# Refining a Minibinder Against a Streptococcal S1C Serine Protease

The target is an S1C family serine protease from Streptococcus.

Target sequence: PEITSSSVSSSGVAVEGMGFAIPANDAVAIINQLEKDGKVSRPALGVHMVNLTTLSTSQLEKAGLSNTELTSGVVIVSTQSGLPADGKLETFDVITEIDGEAIQNKSDLQSALYKHQIGDTITVTYYRNNQKQTVDIKLTHSTEELSE

Starting minibinder sequence: PSVRERIIAFLARLAGAEDEEFRPVVLDAPESESAEAVRRLAERLAERNGRARVIRRRVSPDGRSQTWFVASRYRDASGRERVDAFTLDIDRI

A model of the two together, with the target as the first chain:
């Protein structure tokens, strides 16, 4: 069987122990062709996020999370002005559920979000100042409107 | 020495040049307001009793996955200057 794959044949330089191994991944072109053919408008929140489990003890302290009882979740790094999360979620909020479904990591959040259509409203459960809160967010924007 | 060791040694040299301004490593492209906010937060998270700077950013083709490389210059408990590097795996959605 033939597999469409790309080897790392690029000008990229692998950096041991730091995660600088940056594949010059020709699979990018193949993925873009598949996405072009399948034109699906995906809903966006307008956030940058990290998994709670990737933060060091020092980073947790700086985020006000040193006393959290949470073992997993998605930490908000920033929100993009004018997108659905703006004014609803804040830096260092920890998302733990969407519509009652547990969110343990970024992949869970993406999966839960992408079950929806633009125009849908979702209920986000999050922790702020170690207190559980909820907010409804209407998904008015697509991923095409995200900025870096 | 490995590429990582060379990068760290280069940053240590920059961090020790007191008579010259510490020069930022220029990212590949002008930053959006969102990217600037992420960079500032990444540097704040990496900060100890010293300075931290984003030295590189890699963004996936669809823009959703980002690896932010941050160098931190600080003094350890014995008073010796150190330069460490780490990554943050940040997604946007």
């Amino acid at each position: 069987p033939e597999i469409t794959s790309s080897s790392v044949s690029s000008s990229g330089v692998a950096v041991e122990g730091m995660g600088f191994a940056i594949p010059a991944n020709d699979a990018v072109a193949i993925i873009n062709q598949l996405e072009k053919d399948g034109k699906v408008s995906r809903p966006a929140l307008g956030v940058h996020m990290v998994n709670l489990t990737t933060l060091s003890t020092s980073q947790l302290e700086k985020a006000g999370l040193s006393n959290t009882e949470l073992t997993s979740g998605v930490v908000i790094v920033s929100t993009q002005s004018g997108l659905p999360a703006d004014g609803k979620l804040e830096t260092f909020d920890v998302i733990t559920e969407i519509d009652g479904e547990a969110i343990q990591n970024k992949s869970d959040l993406q999966s839960a979000l992408y079950k929806h259509q633009i125009g849908d409203t979702i209920t986000v459960t999050y922790y702020r100042n170690n207190q559980k809160q909820t907010v409804d967010i209407k998904l008015t924007h697509s991923t095409e409107e995200l900025s870096e | 020495p490995s590429v990582r060791e060379r990068i760290i040694a280069f940053l240590a040299r920059l961090a020790g040049a007191e008579d010259e301004e510490f020069r930022p490593v220029v990212l590949d492209a002008p930053e959006s307001e969102s990217a600037e906010a992420v960079r500032r937060l990444a540097e704040r998270l990496a900060e100890r009793n010293g300075r931290a700077r984003v030295i590189r950013r890699r963004v996936s083709p669809d823009g959703r996955s980002q690896t932010w490389f941050v160098a931190s210059r600080y003094r350890d408990a014995s008073g010796r200057e150190r330069v460490d590097a780490f990554t943050l795996d940040i997604d946007r959605i």

Every structure and every change in binding described here came from a computer model's predictions, and nothing was measured in the lab.

## 1. R4F + R64H

Benchmarked against the baseline, here the starting design, the R4F + R64H variant was predicted to bind far worse. R4, on the binder's first helix, had no lasting contact with the target. R64, in a loop, hydrogen-bonded to target residues Q110 and Y114. With both mutations, the model could no longer place the binder reliably, so no new contacts can be read. Histidine is shorter than arginine and usually uncharged, which may have weakened the loop's hold, but the two mutations came together and neither can be blamed alone. The starting design remained the baseline.

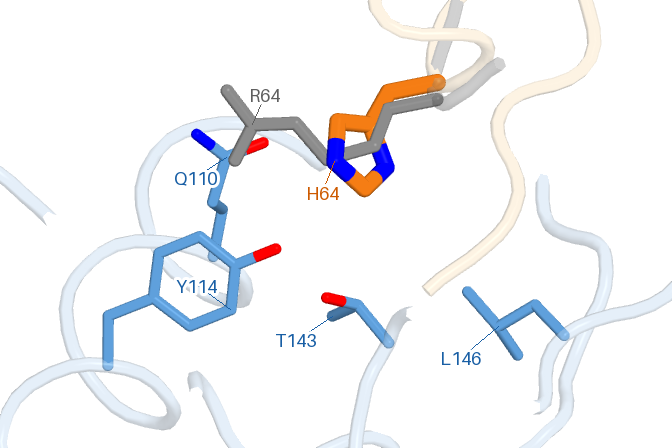
Close-up of R64H, with the old side chain in gray, the new one in orange and target residues Q110, Y114, T143 and L146 in blue. Throughout, dashed lines are the polar contacts of just the one model drawn; a bond that most other predictions lack is treated as absent in the text.

## 2. L41F

Under L41F, binding to the target was predicted to be better. L41 sits on the binder's second helix, where it lay against target residues V77, T91 and F92. The phenylalanine kept all three contacts and added V50. Nearby, I90 gained V77 but gave up V50, A35 lost its contact with E148, and L45 lost F92. The gain probably reflects the larger, aromatic side chain covering more of a greasy patch that itself contains an aromatic residue, F92. L41F was carried forward into the new baseline.

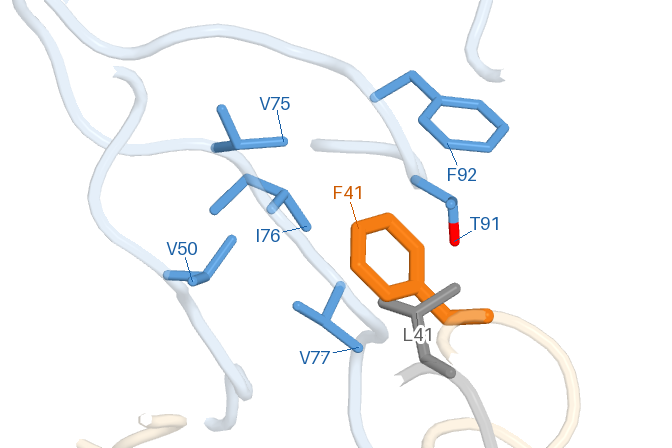
Close-up of L41F beside target residues V50, V75, I76, V77, T91 and F92.

## 3. L14R

Scoring L14R suggested essentially unchanged binding to the target. Residue 14 is on the binder's first helix, and neither the original leucine nor the arginine made a lasting contact with the target. The predicted pose shifted a little: I90 regained V50, while F41 let go of it. A charged side chain that meets nothing on the target has little to offer the interface directly, which probably explains the flat result. The mutation was not kept, and the baseline still differed from the start only by L41F.

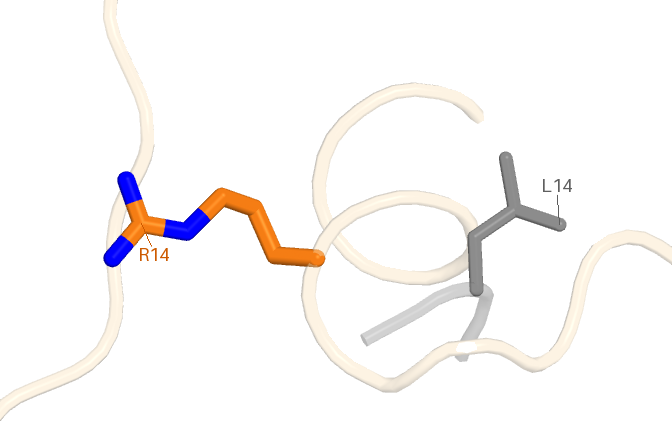
Close-up of L14R, with the old binder laid onto the new pose; no target residue is close enough to be drawn.

## 4. E47R

With E47R in place, the binder was predicted to roughly match the baseline. E47 lies in the loop after the second helix, where it made only slight contact with the target's K62. The arginine touched K62 just as lightly and reached S58 as well. Elsewhere, L45 regained F92 and I90 regained V50, while F41 lost V50. Arginine and K62 are both positively charged, so their proximity probably offered no attraction to turn the extra reach into a gain. E47 was retained.

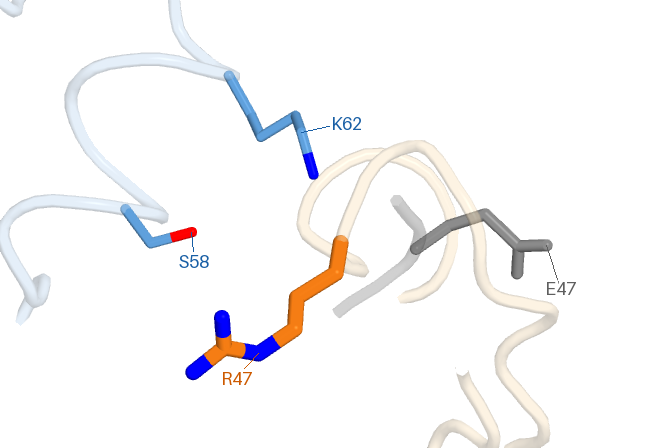
Close-up of E47R beside target residues S58 and K62.

## 5. F86W

Benchmarked against the baseline, the F86W variant was predicted to bind far worse. F86 is on the binder's fourth strand and made only a glancing contact with the target's Q59. After the change to tryptophan, the model no longer settled on a dependable placement for the binder, so the new side chain's contacts are unknown. Tryptophan is bulkier than phenylalanine, and the position may lack room for it. That remains an inference, since the small original contact does not explain so large a drop. F86 stayed.

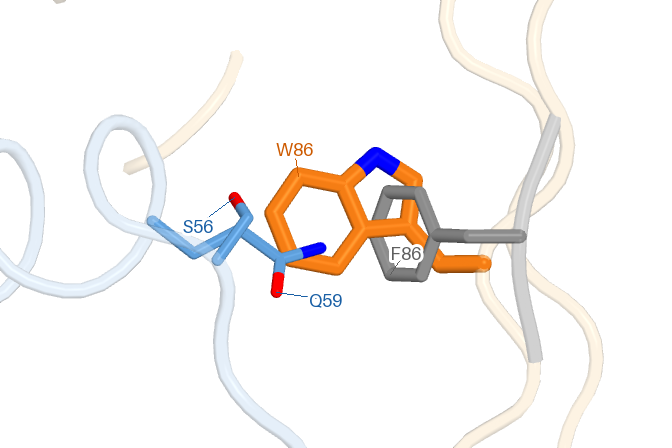
Close-up of F86W, laid onto the earlier design's pose, near target residues S56 and Q59.

## 6. D91T + I93Q

Under D91T + I93Q, binding to the target was predicted to be far worse. Both residues belong to the fourth strand, which pairs with the target backbone. D91 paired with M49 and formed a salt bridge with K106. I93 paired with L45, G46 and V47 of the target, while its side chain lay against M49, L109, Q110, L113 and Y114. The variant had no reliable predicted placement. Threonine cannot supply aspartate's charge, and glutamine is polar where isoleucine was greasy; either loss could have contributed, and this variant does not separate them. Neither mutation was adopted.

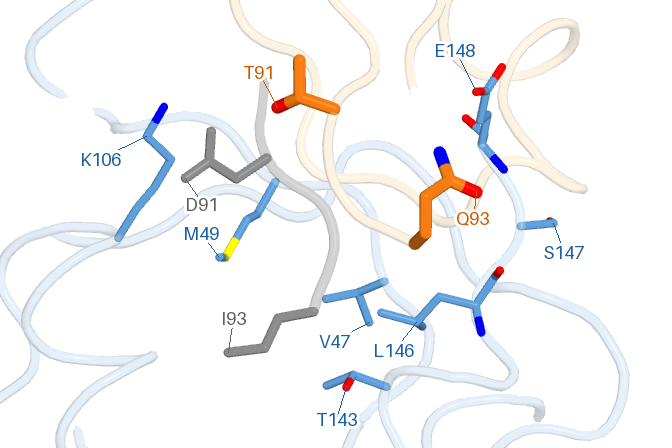
Close-up of D91T and I93Q, laid onto the earlier design's pose, near target residues V47, M49, K106, T143, L146, S147 and E148.

## 7. L14K

Scoring L14K suggested about the same binding to the target. This variant returned to position 14 on the first helix with the other long, positively charged side chain. Like the leucine before it, the lysine made no lasting contact with the target. Small changes appeared elsewhere: I90 regained V50, R92 touched E148, and F41 lost V50. As with L14R, the new charge probably sat too far from the target to matter much. The baseline was unchanged.

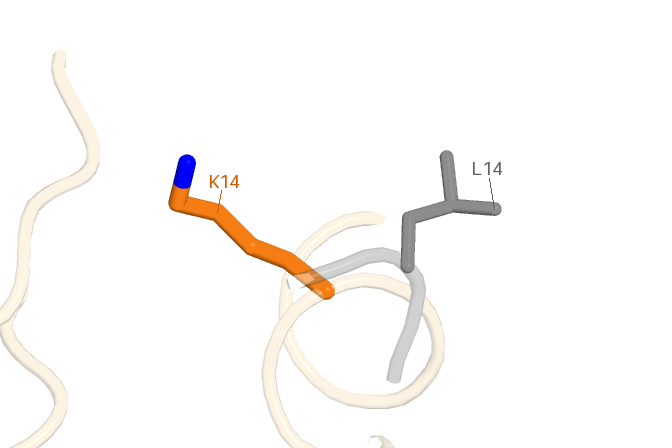
Close-up of L14K, with the old binder laid onto the new pose; no target residue is close enough to be drawn.

## 8. P30E + S72V

With P30E + S72V in place, the binder was predicted to outperform the baseline. P30 is in a loop before the second helix and S72 is on the third strand; neither residue touched the target lastingly, before or after. The changes at the interface were indirect. L45 regained F92, E47 hydrogen-bonded to S58, and R57 hydrogen-bonded to the backbone of E148. In exchange, V38 lost H48 and V77, and F41 lost V50. The contacts do not show how the mutations produced the improvement, nor which one mattered. Both were carried forward, joining L41F in the new baseline.

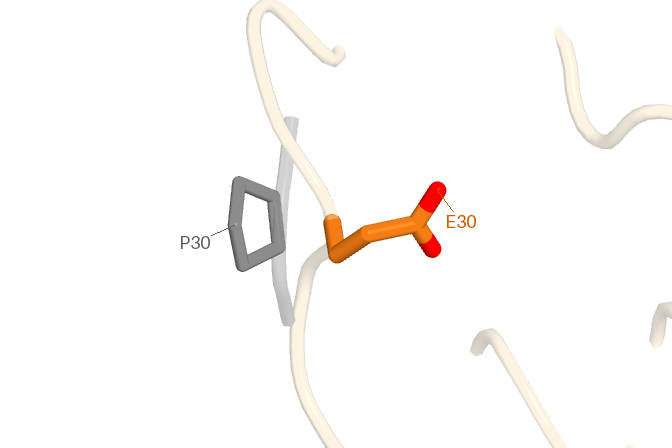
Close-up of P30E; no target residue is close enough to be drawn.

## 9. R64L

Benchmarked against the baseline, the R64L variant was predicted to bind about equally well. In the baseline, R64 hydrogen-bonded to the target's Q110 and Y114 and also lay against Q110. Leucine cannot form those side-chain hydrogen bonds, and it made only light contact with Y114 and L146. R57 also lost its hydrogen bond to the backbone of E148. Leucine's greasy character may have partly made up for the lost polar contacts. R64 remained in the baseline.

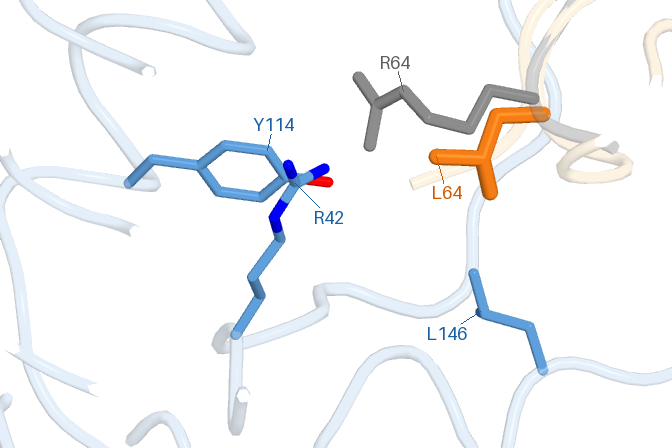
Close-up of R64L, with the old binder laid onto the new pose, beside target residues R42, Y114 and L146.

## 10. E36A + R64L

Under E36A + R64L, binding to the target was predicted to be nearly unaffected. E36, on the second helix, had no lasting target contact, and neither did the alanine that replaced it. Leucine at 64 again traded the hydrogen bonds to Q110 and Y114 for light touches on Y114 and L146. The pose shifted, costing S34 its hydrogen bond to the backbone of E148 while bringing R92 against E148. Since R64L alone was also neutral, removing the charge at position 36 probably mattered little. Neither mutation was kept.

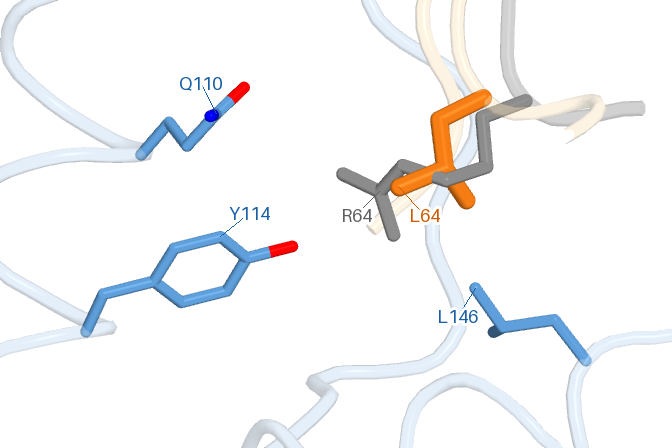
Close-up of R64L in the E36A + R64L variant, beside target residues Q110, Y114 and L146.

## 11. A35D + R64L

Scoring A35D + R64L suggested poorer binding to the target. A35 is on the second helix; in the starting design it touched E148, but in the current baseline it had no lasting contact, and the aspartate made none either. Leucine at 64 behaved as before, E47 moved against S58, and R57 lost its hydrogen bond to the backbone of E148. Because R64L alone was neutral, the drop points to A35D. A likely reason is repulsion between the new negative charge and the nearby, also negative, E148. The baseline stood.

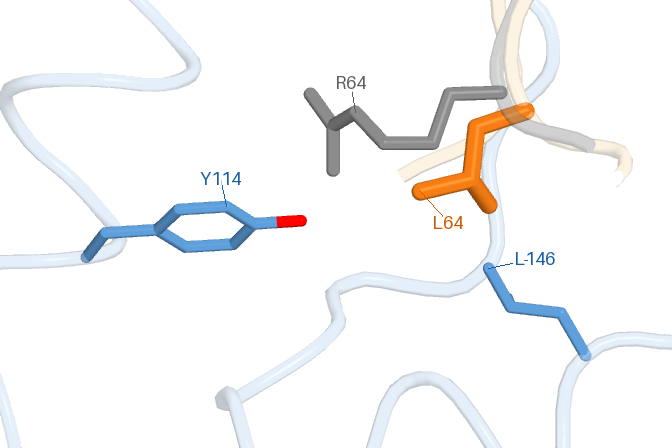
Close-up of R64L in the A35D + R64L variant, with the old binder laid onto the new pose, beside target residues Y114 and L146.

## 12. D91Y

With D91Y in place, the binder was predicted to perform on a par with the baseline. The tyrosine kept the backbone pairing with M49 and the contacts with M49 and K106, but lost aspartate's salt bridge to K106. The pose shifted: F41 regained V50, and R64 exchanged its hydrogen bond to Q110 for one to T143. The hydrogen bonds from E47 to S58 and from R57 to the backbone of E148 disappeared. Tyrosine's larger surface may have compensated for the missing charge. D91 was retained.

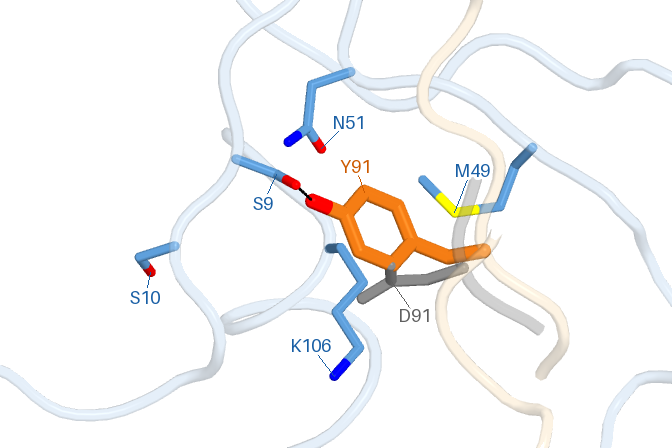
Close-up of D91Y, with the old binder laid onto the new pose, beside target residues S9, S10, M49, N51 and K106.

## 13. L45A

Benchmarked against the baseline, the L45A variant was predicted to bind worse. L45, near the end of the second helix, lay against the target's Q59, A63 and F92. Alanine kept only a faint contact with Q59. The pose shifted, with E43 forming a backbone hydrogen bond to K62 and E47 switching its hydrogen bond from S58 to S56. Those new bonds did not make up the difference, probably because the small alanine left much of the greasy surface around A63 and F92 uncovered. L45 stayed.

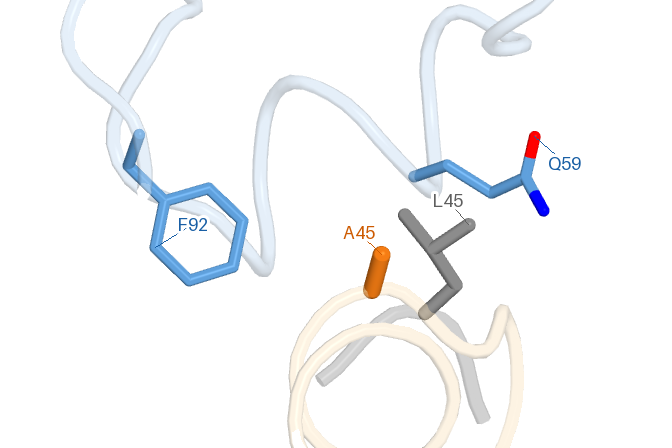
Close-up of L45A, with the old binder laid onto the new pose, beside target residues Q59 and F92.

## 14. L45N

Under L45N, binding to the target was predicted to be far worse. This variant tested a polar side chain at the same position. Asparagine hydrogen-bonded to the backbone of K62 and rested against that residue, but gave up Q59, A63 and F92. The hydrogen bonds from E47 to S58 and from R57 to the backbone of E148 were lost too. A polar group is a poor partner for F92, and one new hydrogen bond apparently could not repay the lost greasy contact. The baseline kept its leucine.

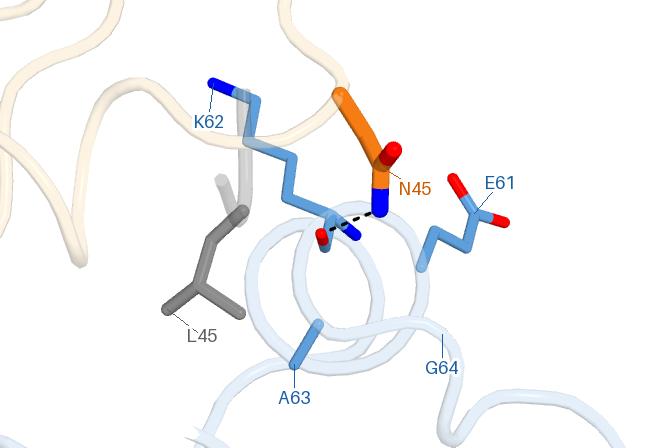
Close-up of L45N, with the old binder laid onto the new pose, beside target residues E61, K62, A63 and G64.

## 15. R53E + R56A

Scoring R53E + R56A suggested much poorer binding to the target. Both arginines are on the second strand, and neither position touched the target lastingly before or after mutation. The pose shifted, however. S34 exchanged its hydrogen bond to the backbone of E148 for one to H48, and R57 and E47 lost their hydrogen bonds to the E148 backbone and S58. Removing two positive charges and adding a negative one may have weakened attraction to the acidic E148. The shares of the two mutations cannot be separated, and neither was kept.

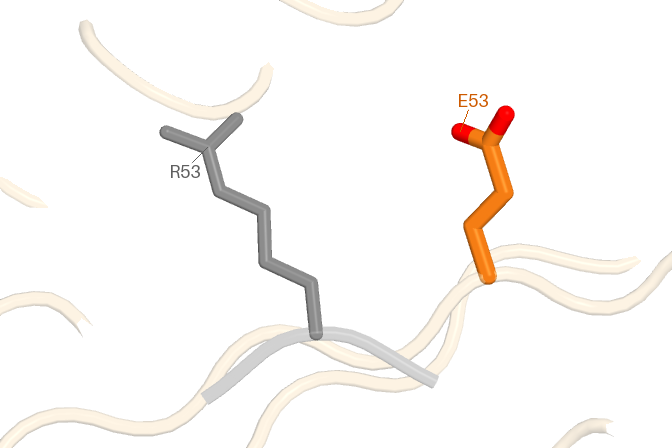
Close-up of R53E, with the old binder laid onto the new pose; no target residue is close enough to be drawn.

## 16. R64K

With R64K in place, the binder was predicted to hold about level with the baseline. Lysine preserved the positive charge at position 64 but made only light contact with Q110 and Y114, without arginine's hydrogen bonds to them. R57 again lost its hydrogen bond to the backbone of E148. Together with the neutral R64L result, this suggests that the bonds from R64 added little to predicted binding. The baseline was left as it was.

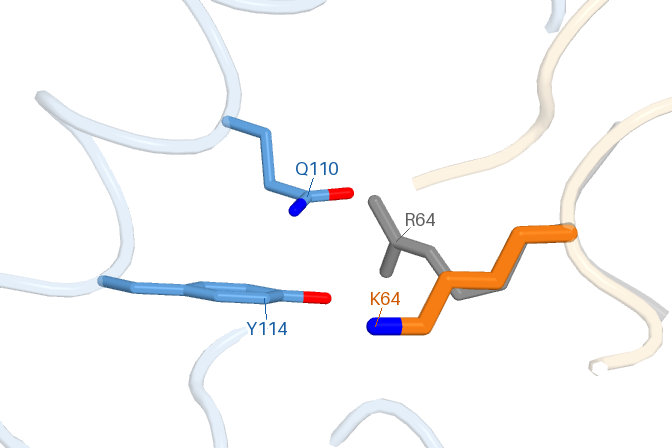
Close-up of R64K beside target residues Q110 and Y114.

## The Final Design

The best design overall combined L41F, P30E and S72V, and was predicted to bind far better than the starting design.

Final minibinder sequence: PSVRERIIAFLARLAGAEDEEFRPVVLDAEESESAEAVRRFAERLAERNGRARVIRRRVSPDGRSQTWFVAVRYRDASGRERVDAFTLDIDRI

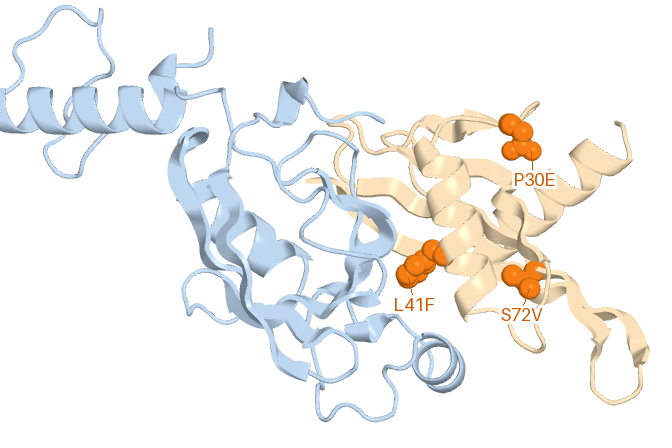
The whole final complex, with the target in pale blue, the binder in pale orange and the side chains that differ from the start as orange spheres.

## What This Target Wants from a Binder

The predictions favor a greasy second helix set against the target's V75, V77, T91 and F92. Position 41 did better with a large aromatic phenylalanine than with leucine. Position 45 favored leucine: shrinking it to alanine hurt, and making it polar with asparagine hurt more.

The fourth strand supplies backbone pairing with the target. At 93, isoleucine fills a largely greasy site around M49, L109 and L113, and a polar replacement looks risky, though it was tried only alongside D91T. At 91, aspartate and tyrosine were predicted to serve equally well, so the salt bridge to K106 seems dispensable when the pairing and nearby contacts remain.

Around E148, the predictions favor positive or neutral side chains. R23 and R57 both form salt bridges with it in the final model, though neither was mutated. An acid at position 35 is best avoided, as is stripping the positive charges at 53 and 56 together.

Some positions are forgiving. Position 64 accepted arginine, lysine or leucine, and position 14 accepted leucine, arginine or lysine. F86 is best left alone, since tryptophan there was predicted to be very costly. Finally, P30E + S72V is a reminder that residues away from the interface can matter, even when the contacts do not reveal why.